Target, a bacterial phosphopantetheine-binding protein: PSGKVDRRALPAPEGDAYGAREYEAPVGKVEQPLAEIWAELLGVERVGRGDDFFALGGHSLLAVQMISRVRQAMDVELALAAVFEAPVLSALADRILDLRLARFDPATLARLAQRFREPGAETAPALEGAG

Starting binder, a nanobody (VHH) of 122 residues: QVQLQESGGGLVQAGGSLRLSCAKSGRTSFIAIMGWFRQAPGKEREFVAAIYLFNGIPNYADSVKGRFTILRDKGMNTAYLQMNSLEPEDTAVYYCAAEELFFDTPDGIRFWGQGTQVTVSS

The predicted pose of the binder on its target:
Amino acid sequence: PSGKVDRRALPAPEGDAYGAREYEAPVGKVEQPLAEIWAELLGVERVGRGDDFFALGGHSLLAVQMISRVRQAMDVELALAAVFEAPVLSALADRILDLRLARFDPATLARLAQRFREPGAETAPALEGAG
Amino acid sequence: QVQLQESGGGLVQAGGSLRLSCAKSGRTSFIAIMGWFRQAPGKEREFVAAIYLFNGIPNYADSVKGRFTILRDKGMNTAYLQMNSLEPEDTAVYYCAAEELFFDTPDGIRFWGQGTQVTVSS
Repeated sequence: PSGKVDRRALPAPEGDAYGAREYEAPVGKVEQPLAEIWAELLGVERVGRGDDFFALGGHSLLAVQMISRVRQAMDVELALAAVFEAPVLSALADRILDLRLARFDPATLARLAQRFREPGAETAPALEGAG
Repeated sequence: QVQLQESGGGLVQAGGSLRLSCAKSGRTSFIAIMGWFRQAPGKEREFVAAIYLFNGIPNYADSVKGRFTILRDKGMNTAYLQMNSLEPEDTAVYYCAAEELFFDTPDGIRFWGQGTQVTVSS
């Protein structure tokens, strides 16, 4: 059948719900791999940055699997509660970014802070002193 | 794209106060620092204040220390600059800036707002 599908395509479309949602592609170094993880676990063809994990068919067992995949791919330990608190892809990606940022060592943060104080040529980032 | 929008500038008498805001919008990004620079007529752009988004640690230029306070909201999308005890020398265009850091390289990209005018009359 022409309608190559996730199978019985037809749960005959939860039509209204899917039709109301506008797709926005995931962007950036966290949303893109997170969307790939969701698509694989949830069995869907694509995941947009505004999609909700549970609305796409997620549940707590899949959330645990997603957390494991995030740890493997991004070296971040995401709490299960965070998935329930921030189930939209872009919002969960923000949580992941916060956790990743908190793991930078103090020397790295100090160098970043020092670099930021420079007004900077509007083009090239400073070559960061040490170079 | 990451976008920065400043607000809160204006005219104020010496000794007065203003609060600037800078809101980040656009794609999800690894923004590690937000802060403020200013440029007075005929002068070079200079650093004013910065705040780390994940823990709220501030950093100030000596010229504003004790008078200005940089803060962030809990969502980490907005930074504020509370400016007290303003002096005519604080007159400048104030620019919000943010620095994105990438996981896989030490390079970053700085984003700038369009600027908001602060004028302190004597």

The target site is largely helical. It runs mainly from Asp94 to Pro119, mixes hydrophobic and charged side chains, and also takes in Val30, Met74, Val76 and Leu127. The starting nanobody has no reliable pose against the target. All structures and binding effects here are computed, not measured.

Residues are numbered sequentially along each chain, not by an antibody scheme. Mutations are always in the binder, and each mutant is compared with the parent, the best design so far.

## Larger rings

What happens when F30Y+E99W adds a hydroxyl in CDR1 and replaces a CDR3 acid with a bulky ring? The mutant is predicted to bind more weakly. Neither it nor the parent settles into a dependable pose, so contacts cannot explain the drop.

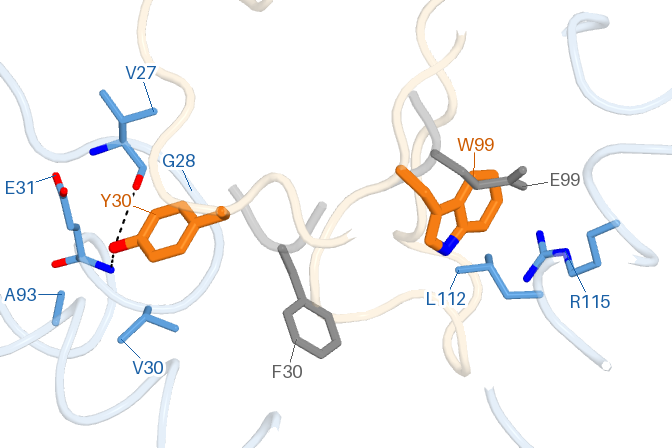
F30Y+E99W near the target's Val30, Glu31, Leu112 and Arg115, with old side chains gray, new ones orange and target residues blue. Each close-up shows one of several predicted models, with close polar atoms joined by dashes; the description keeps to bonds found in a majority of the models.

## Added negative charge

Does it matter if N59E+G108E puts acids into CDR2 and CDR3? The mutant scores about level with the parent. Its placement remains uncertain, so we cannot tell whether either glutamate meets a positive partner. The parent stays.

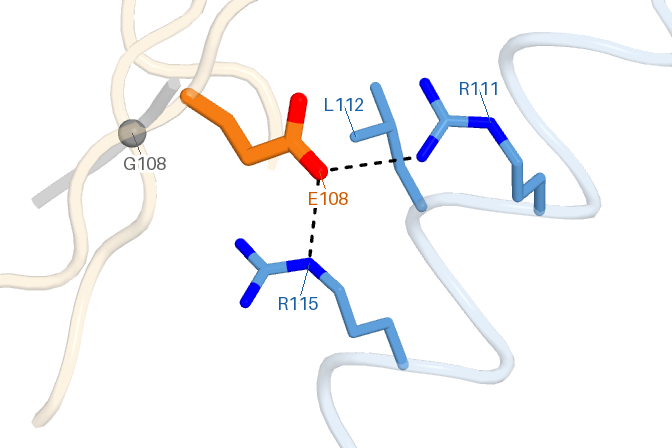
G108E with the target's Arg111, Leu112 and Arg115.

## Smaller side chains

What if F54I+F103L+R110G swaps aromatic rings in CDR2 and CDR3 for aliphatic groups and removes a CDR3 arginine? The result is a poorer predicted binder. It gives up flat hydrophobic surface and a hydrogen-bond donor, but without a trustworthy pose we cannot assign the loss to any one mutation.

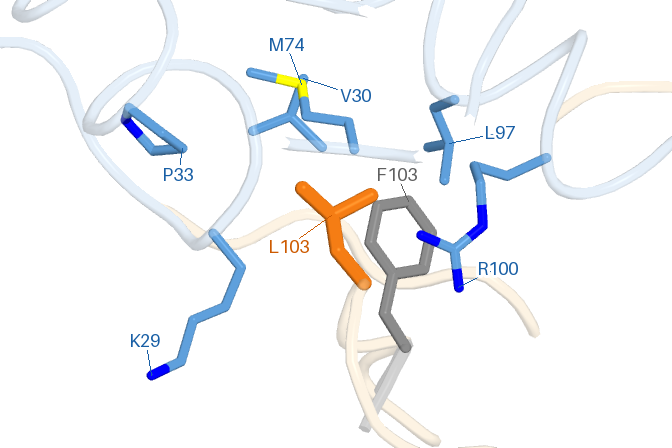
F103L with the target's Val30, Met74, Leu97 and Arg100.

## Conservative swaps

How much does T28V+N59S+D107E, a mild change in each CDR, matter? Predicted binding is essentially unchanged. Valine keeps threonine's shape, serine stays polar and glutamate stays acidic. No clear pose emerges, and the mutations are dropped.

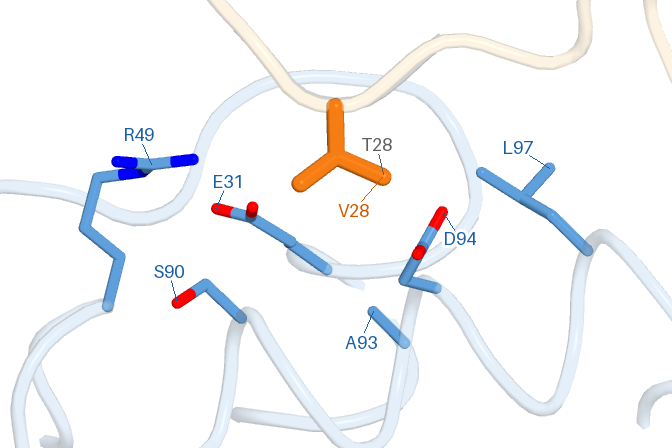
T28V with the target's Ala93, Asp94 and Leu97.

## Isoleucine and arginine

What about T28I+G108R, with a hydrophobic residue in CDR1 and a positive charge in CDR3? This is expected neither to help nor to hurt. The binder's position 108 has now carried either charge in mutants that score like the parent, though with the pose unresolved that says little about a bound complex.

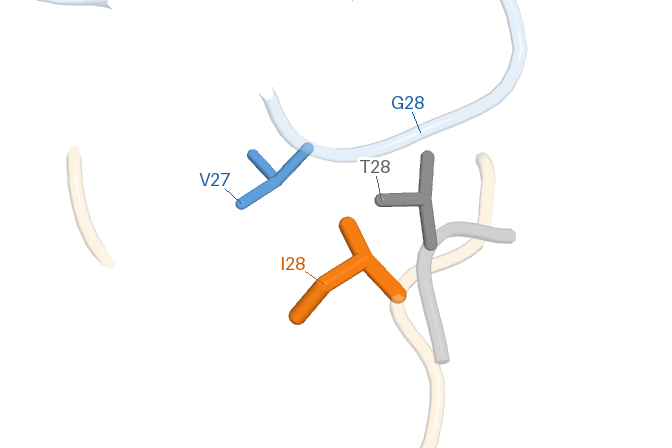
T28I with the target's Val27 and Gly28, the old binder laid onto the new pose.

## Glycines in the loops

What follows when F30G+T105G strips side chains from CDR1 and CDR3? The mutant is predicted to bind far more tightly and becomes the parent.

A well-defined pose now appears. The backbone of the binder's Gly30 hydrogen-bonds to the target's Asp98, while its Gly105 makes no lasting contact. Glycine takes little room and allows unusual backbone angles, so the loops may now fit where they could not before. Either mutation, or both, could be responsible.

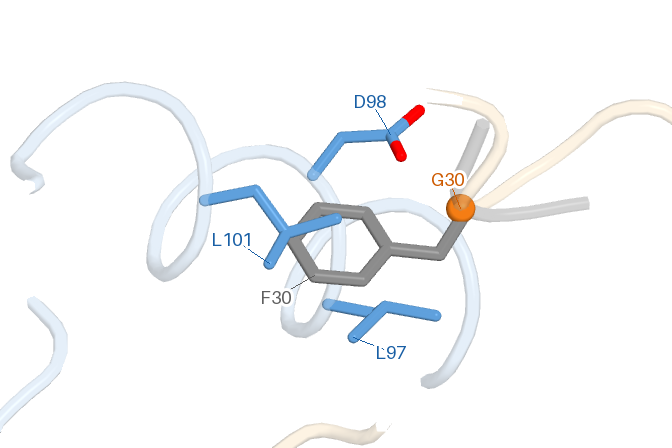
F30G with the target's Leu97, Asp98 and Leu101, the old binder laid onto the new pose.

## Glycine and lysine

How does S29G+Y52K, in CDR1 and CDR2, compare with this parent? It scores far below it.

The binder's Ser29 lies against the target's Asp94 and hydrogen-bonds to its backbone, whereas glycine only grazes the target's Leu97. The binder's Tyr52 hydrogen-bonds to the backbone of the target's Leu101 and packs against its Leu109, whereas lysine merely brushes the target's Ala113. A flexible, charged chain is probably a poor substitute for a ring that both packs and bonds, although the serine's loss may matter too.

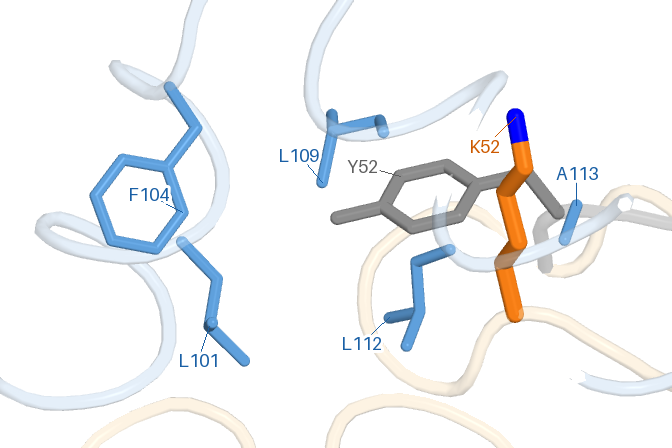
Y52K with the target's Leu101, Leu109 and Ala113.

## Reworking CDR3

What does L101V+F102D+D107S do, shortening a leucine and relocating a negative charge within CDR3? It is predicted to stabilize the complex, and all three mutations are carried forward.

The binder's Leu101 packs against the target's Leu101 and Leu112, and the more compact valine also reaches the target's Phe104. At binder position 102, a phenylalanine with only glancing contacts gives way to an aspartate that forms a salt bridge with the target's Lys29. The binder's residue 107 skims the target's Arg115 either way. Closer packing or the new charge pair could explain the gain, which comes even though the binder's Gly30 loses its hydrogen bond.

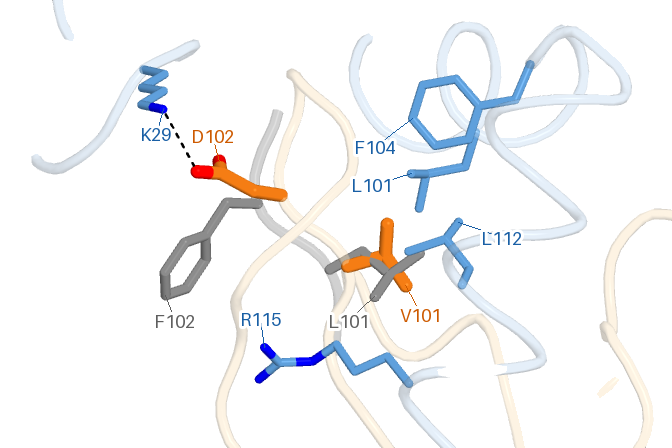
L101V+F102D with the target's Lys29, Leu101, Phe104 and Leu112.

## One carbon less, one carbon more

Does E99D+V101L, which shortens one CDR3 side chain and lengthens another, change much? It is expected to hurt badly.

The binder's Glu99 forms a salt bridge with the target's Arg115. Aspartate still rests on the target's Phe116 but loses that bridge, presumably for lack of reach. Leucine at binder position 101 keeps the target's Leu112 but loses its Leu101 and Phe104. The binder's Tyr52 also moves its hydrogen bond from the backbone of the target's Leu101 to that of its Leu109. Valine again looks the better fit, but it has never been tested alone.

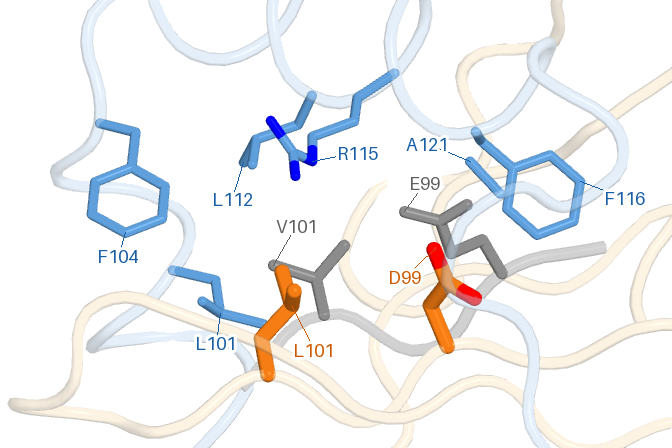
V101L+E99D with the target's Leu101, Phe104, Leu112, Arg115 and Phe116.

## Leucine and asparagine

What comes of F54L+S107N, in CDR2 and CDR3? The mutant is a much poorer predicted binder, with no dependable pose.

In the parent, the binder's Phe54 lies across the target's Asp98, Leu101 and Ala102, while its Ser107 hardly reaches the target's Arg115. Losing the broad ring is the likelier cause, since leucine offers less flat surface to lay on a helix, but asparagine cannot be ruled out.

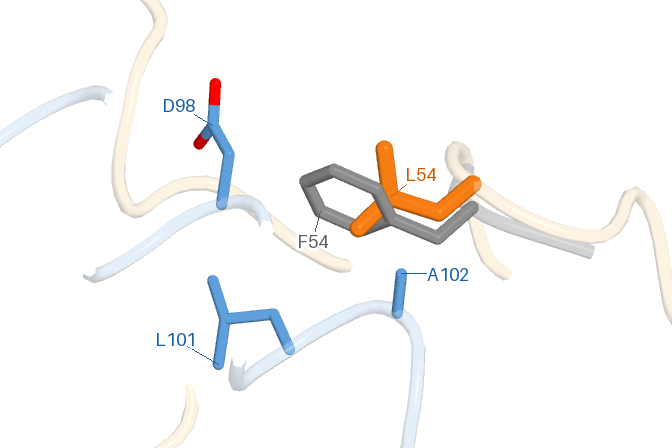
F54L with the target's Asp98, Leu101 and Ala102, the mutant laid onto the earlier design's pose.

## Side chains in place of glycines

What if G35F+G105M adds bulk in CDR1 and CDR3? The mutant is predicted to bind far more weakly, and its pose becomes uncertain.

In the parent, the binder's Gly35 just touches the target's Phe116, and its Gly105 brushes the target's Phe104 and Leu112. A light contact need not mean spare room: large side chains may crowd these target residues or distort the binder's own backbone.

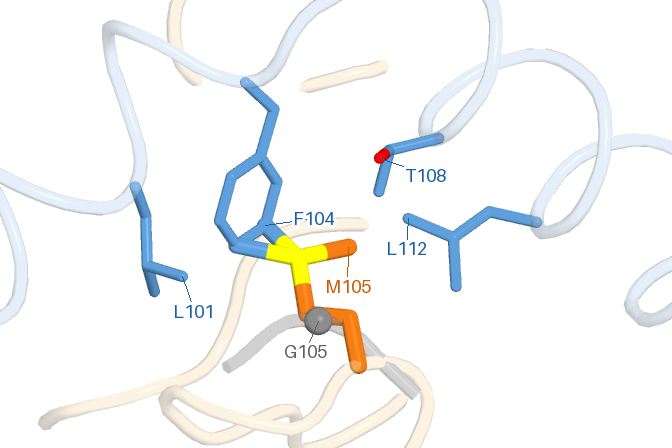
G105M with the target's Phe104, Thr108 and Leu112.

## Tyrosine and alanine

How does CDR3 respond to S107Y+R110A? The pair is predicted to destabilize the complex severely, leaving no reliable pose.

The binder's Arg110 packs against the target's Phe116 and hydrogen-bonds to the backbone of its Arg115, Phe116 and Glu118. Arginine suits this helix end, where backbone carbonyls are typically free to accept hydrogen bonds, and alanine's side chain can donate none. That probably explains much of the loss, though a tyrosine replacing the binder's lightly engaged Ser107 may add crowding.

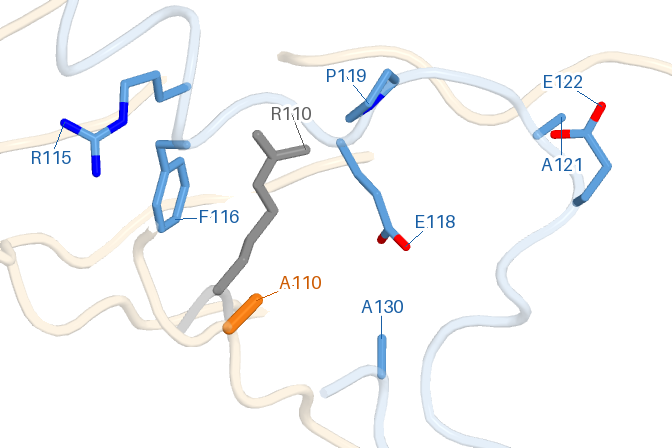
R110A with the target's Arg115, Phe116 and Glu118.

## A pair of tyrosines

What is the effect of M34Y+G108Y, with new rings in CDR1 and CDR3? The mutant scores well below the parent, by a large margin.

The binder's residue 34 only grazes the target's Phe116, before and after. Its Gly108 makes a backbone hydrogen bond to the target's Arg115, which tyrosine trades for packing. The pose shifts, and although some contacts form elsewhere, the binder's Ser29 and Tyr52 lose their hydrogen bonds and its Ile33 leaves the target's Leu112. The added bulk seems to displace more than it contributes.

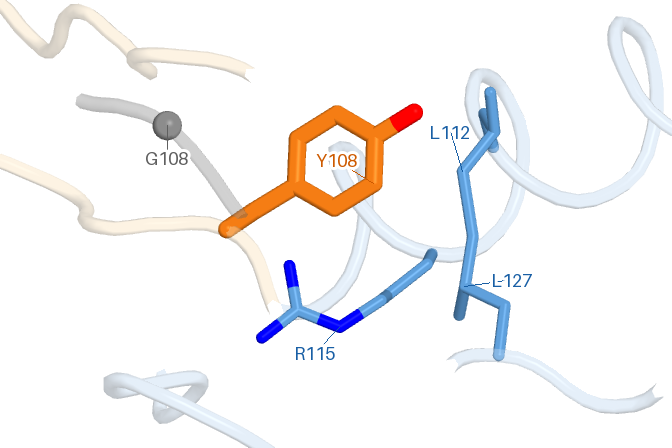
G108Y with the target's Leu112, Arg115 and Leu127.

## Redistributing bulk

Where does F54Y+A97G+I109W lead, adding a hydroxyl in CDR2 while shrinking one CDR3 residue and enlarging another? It is expected to hurt greatly.

The binder's Tyr54 keeps phenylalanine's packing and adds a hydrogen bond to the target's Asp98. However, its Ala97 packs against the target's Phe116 and glycine does not, while Trp109 loses even the faint contacts of the binder's Ile109. The pose shifts, taking the binder's Ile33 off the target's Leu112 and Phe116. Disturbed packing around that phenylalanine plausibly outweighs the new bond.

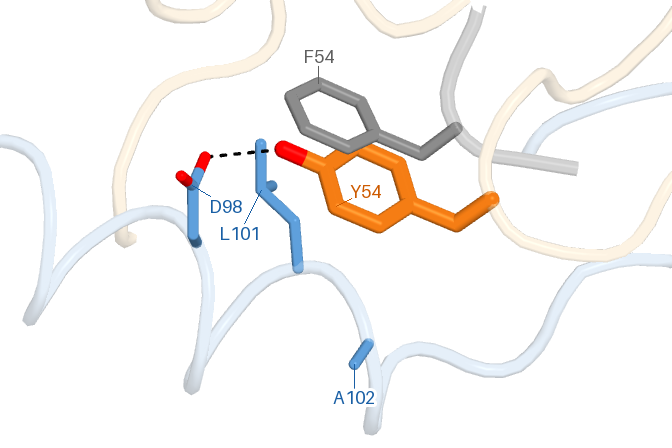
F54Y with the target's Asp98, Leu101 and Ala102.

## Moving an aspartate

What happens when D102L+P106D moves a negative charge along CDR3 and removes a proline? The mutant is predicted to bind more tightly and becomes the parent.

The binder's Asp102 gives up its salt bridge with the target's Lys29, and leucine lightly touches the target's Leu97, Leu101 and Phe104 instead. The binder's residue 106 only skims the target's Leu112 in both forms. These contacts do not clearly explain the gain. Leucine may suit the hydrophobic surroundings, or the loop may relax without proline. Evidently the salt bridge is dispensable in the model.

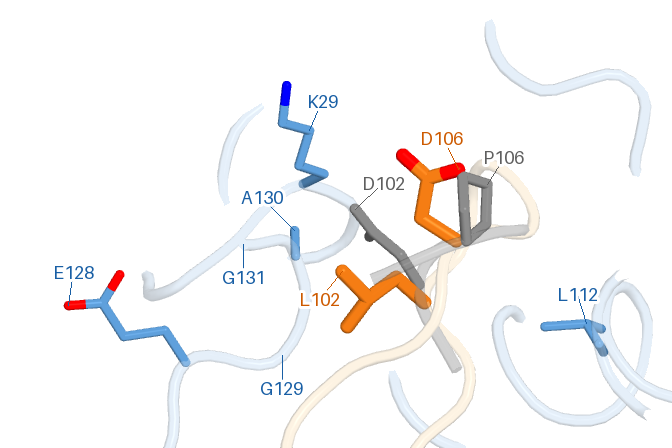
D102L+P106D with the target's Lys29 and Leu112.

## Asparagine and methionine

And how does G30N+L102M, in CDR1 and CDR3, fare? It is a poorer predicted binder, so the parent stays.

The binder's Asn30 packs against the target's Leu97, which glycine only brushes, while its Met102 loses leucine's light touch on that same residue. More contact at position 30 thus brings no net benefit. Lost glycine flexibility or a floppier methionine could be the cost, but the contacts do not settle it.

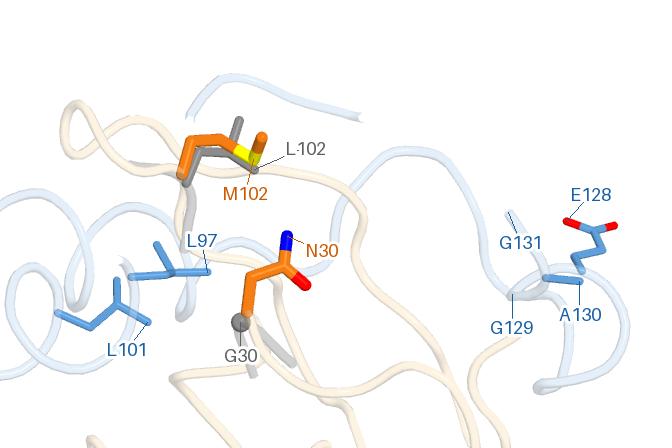
L102M+G30N with the target's Leu97 and Leu101.

## What this target wants

The best design carries F30G+L101V+F102L+T105G+P106D+D107S. It scores far above the starting nanobody and has a confidently predicted interface.

Final sequence: QVQLQESGGGLVQAGGSLRLSCAKSGRTSGIAIMGWFRQAPGKEREFVAAIYLFNGIPNYADSVKGRFTILRDKGMNTAYLQMNSLEPEDTAVYYCAAEEVLFDGDSGIRFWGQGTQVTVSS

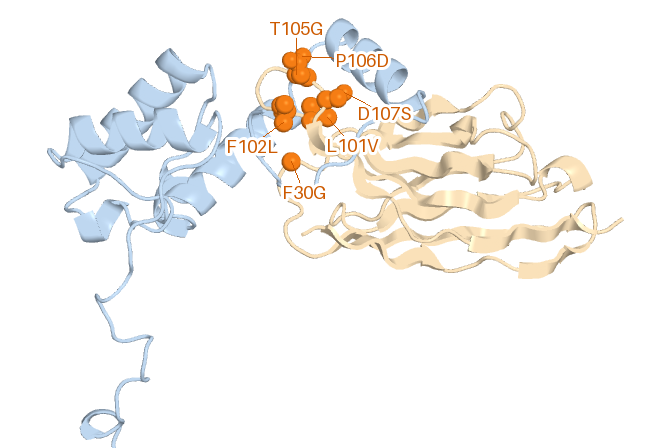
The whole final complex, with the target pale blue, the binder pale orange and side chains that differ from the start as orange spheres.

The predictions favor enclosing the target's Phe116 with the binder's Ile33, Ala50, Ala97, Glu99 and Arg110, together with framework Phe37 and Phe47. On the neighboring hydrophobic surface, they favor a compact Val101 against the target's Leu101, Phe104 and Leu112, and aromatic rings at binder positions 52 and 54. The binder's Phe103 packs among the target's Val30, Met74, Val76, Leu97 and Arg100.

Polar contacts in the model come from the binder's Ser29 to the target's Asp94, its Asn59 and Tyr60 to the target's Arg117, and its Tyr52 and Arg110 to the target backbone. The binder's position 102 appears to need no charge.

The predictions favor keeping glycine at binder positions 30, 35, 105 and 108. They argue against adding bulk there, shortening Glu99 or Arg110, or removing the rings at 52 and 54. Because every mutant combines several mutations, each of these preferences remains an inference.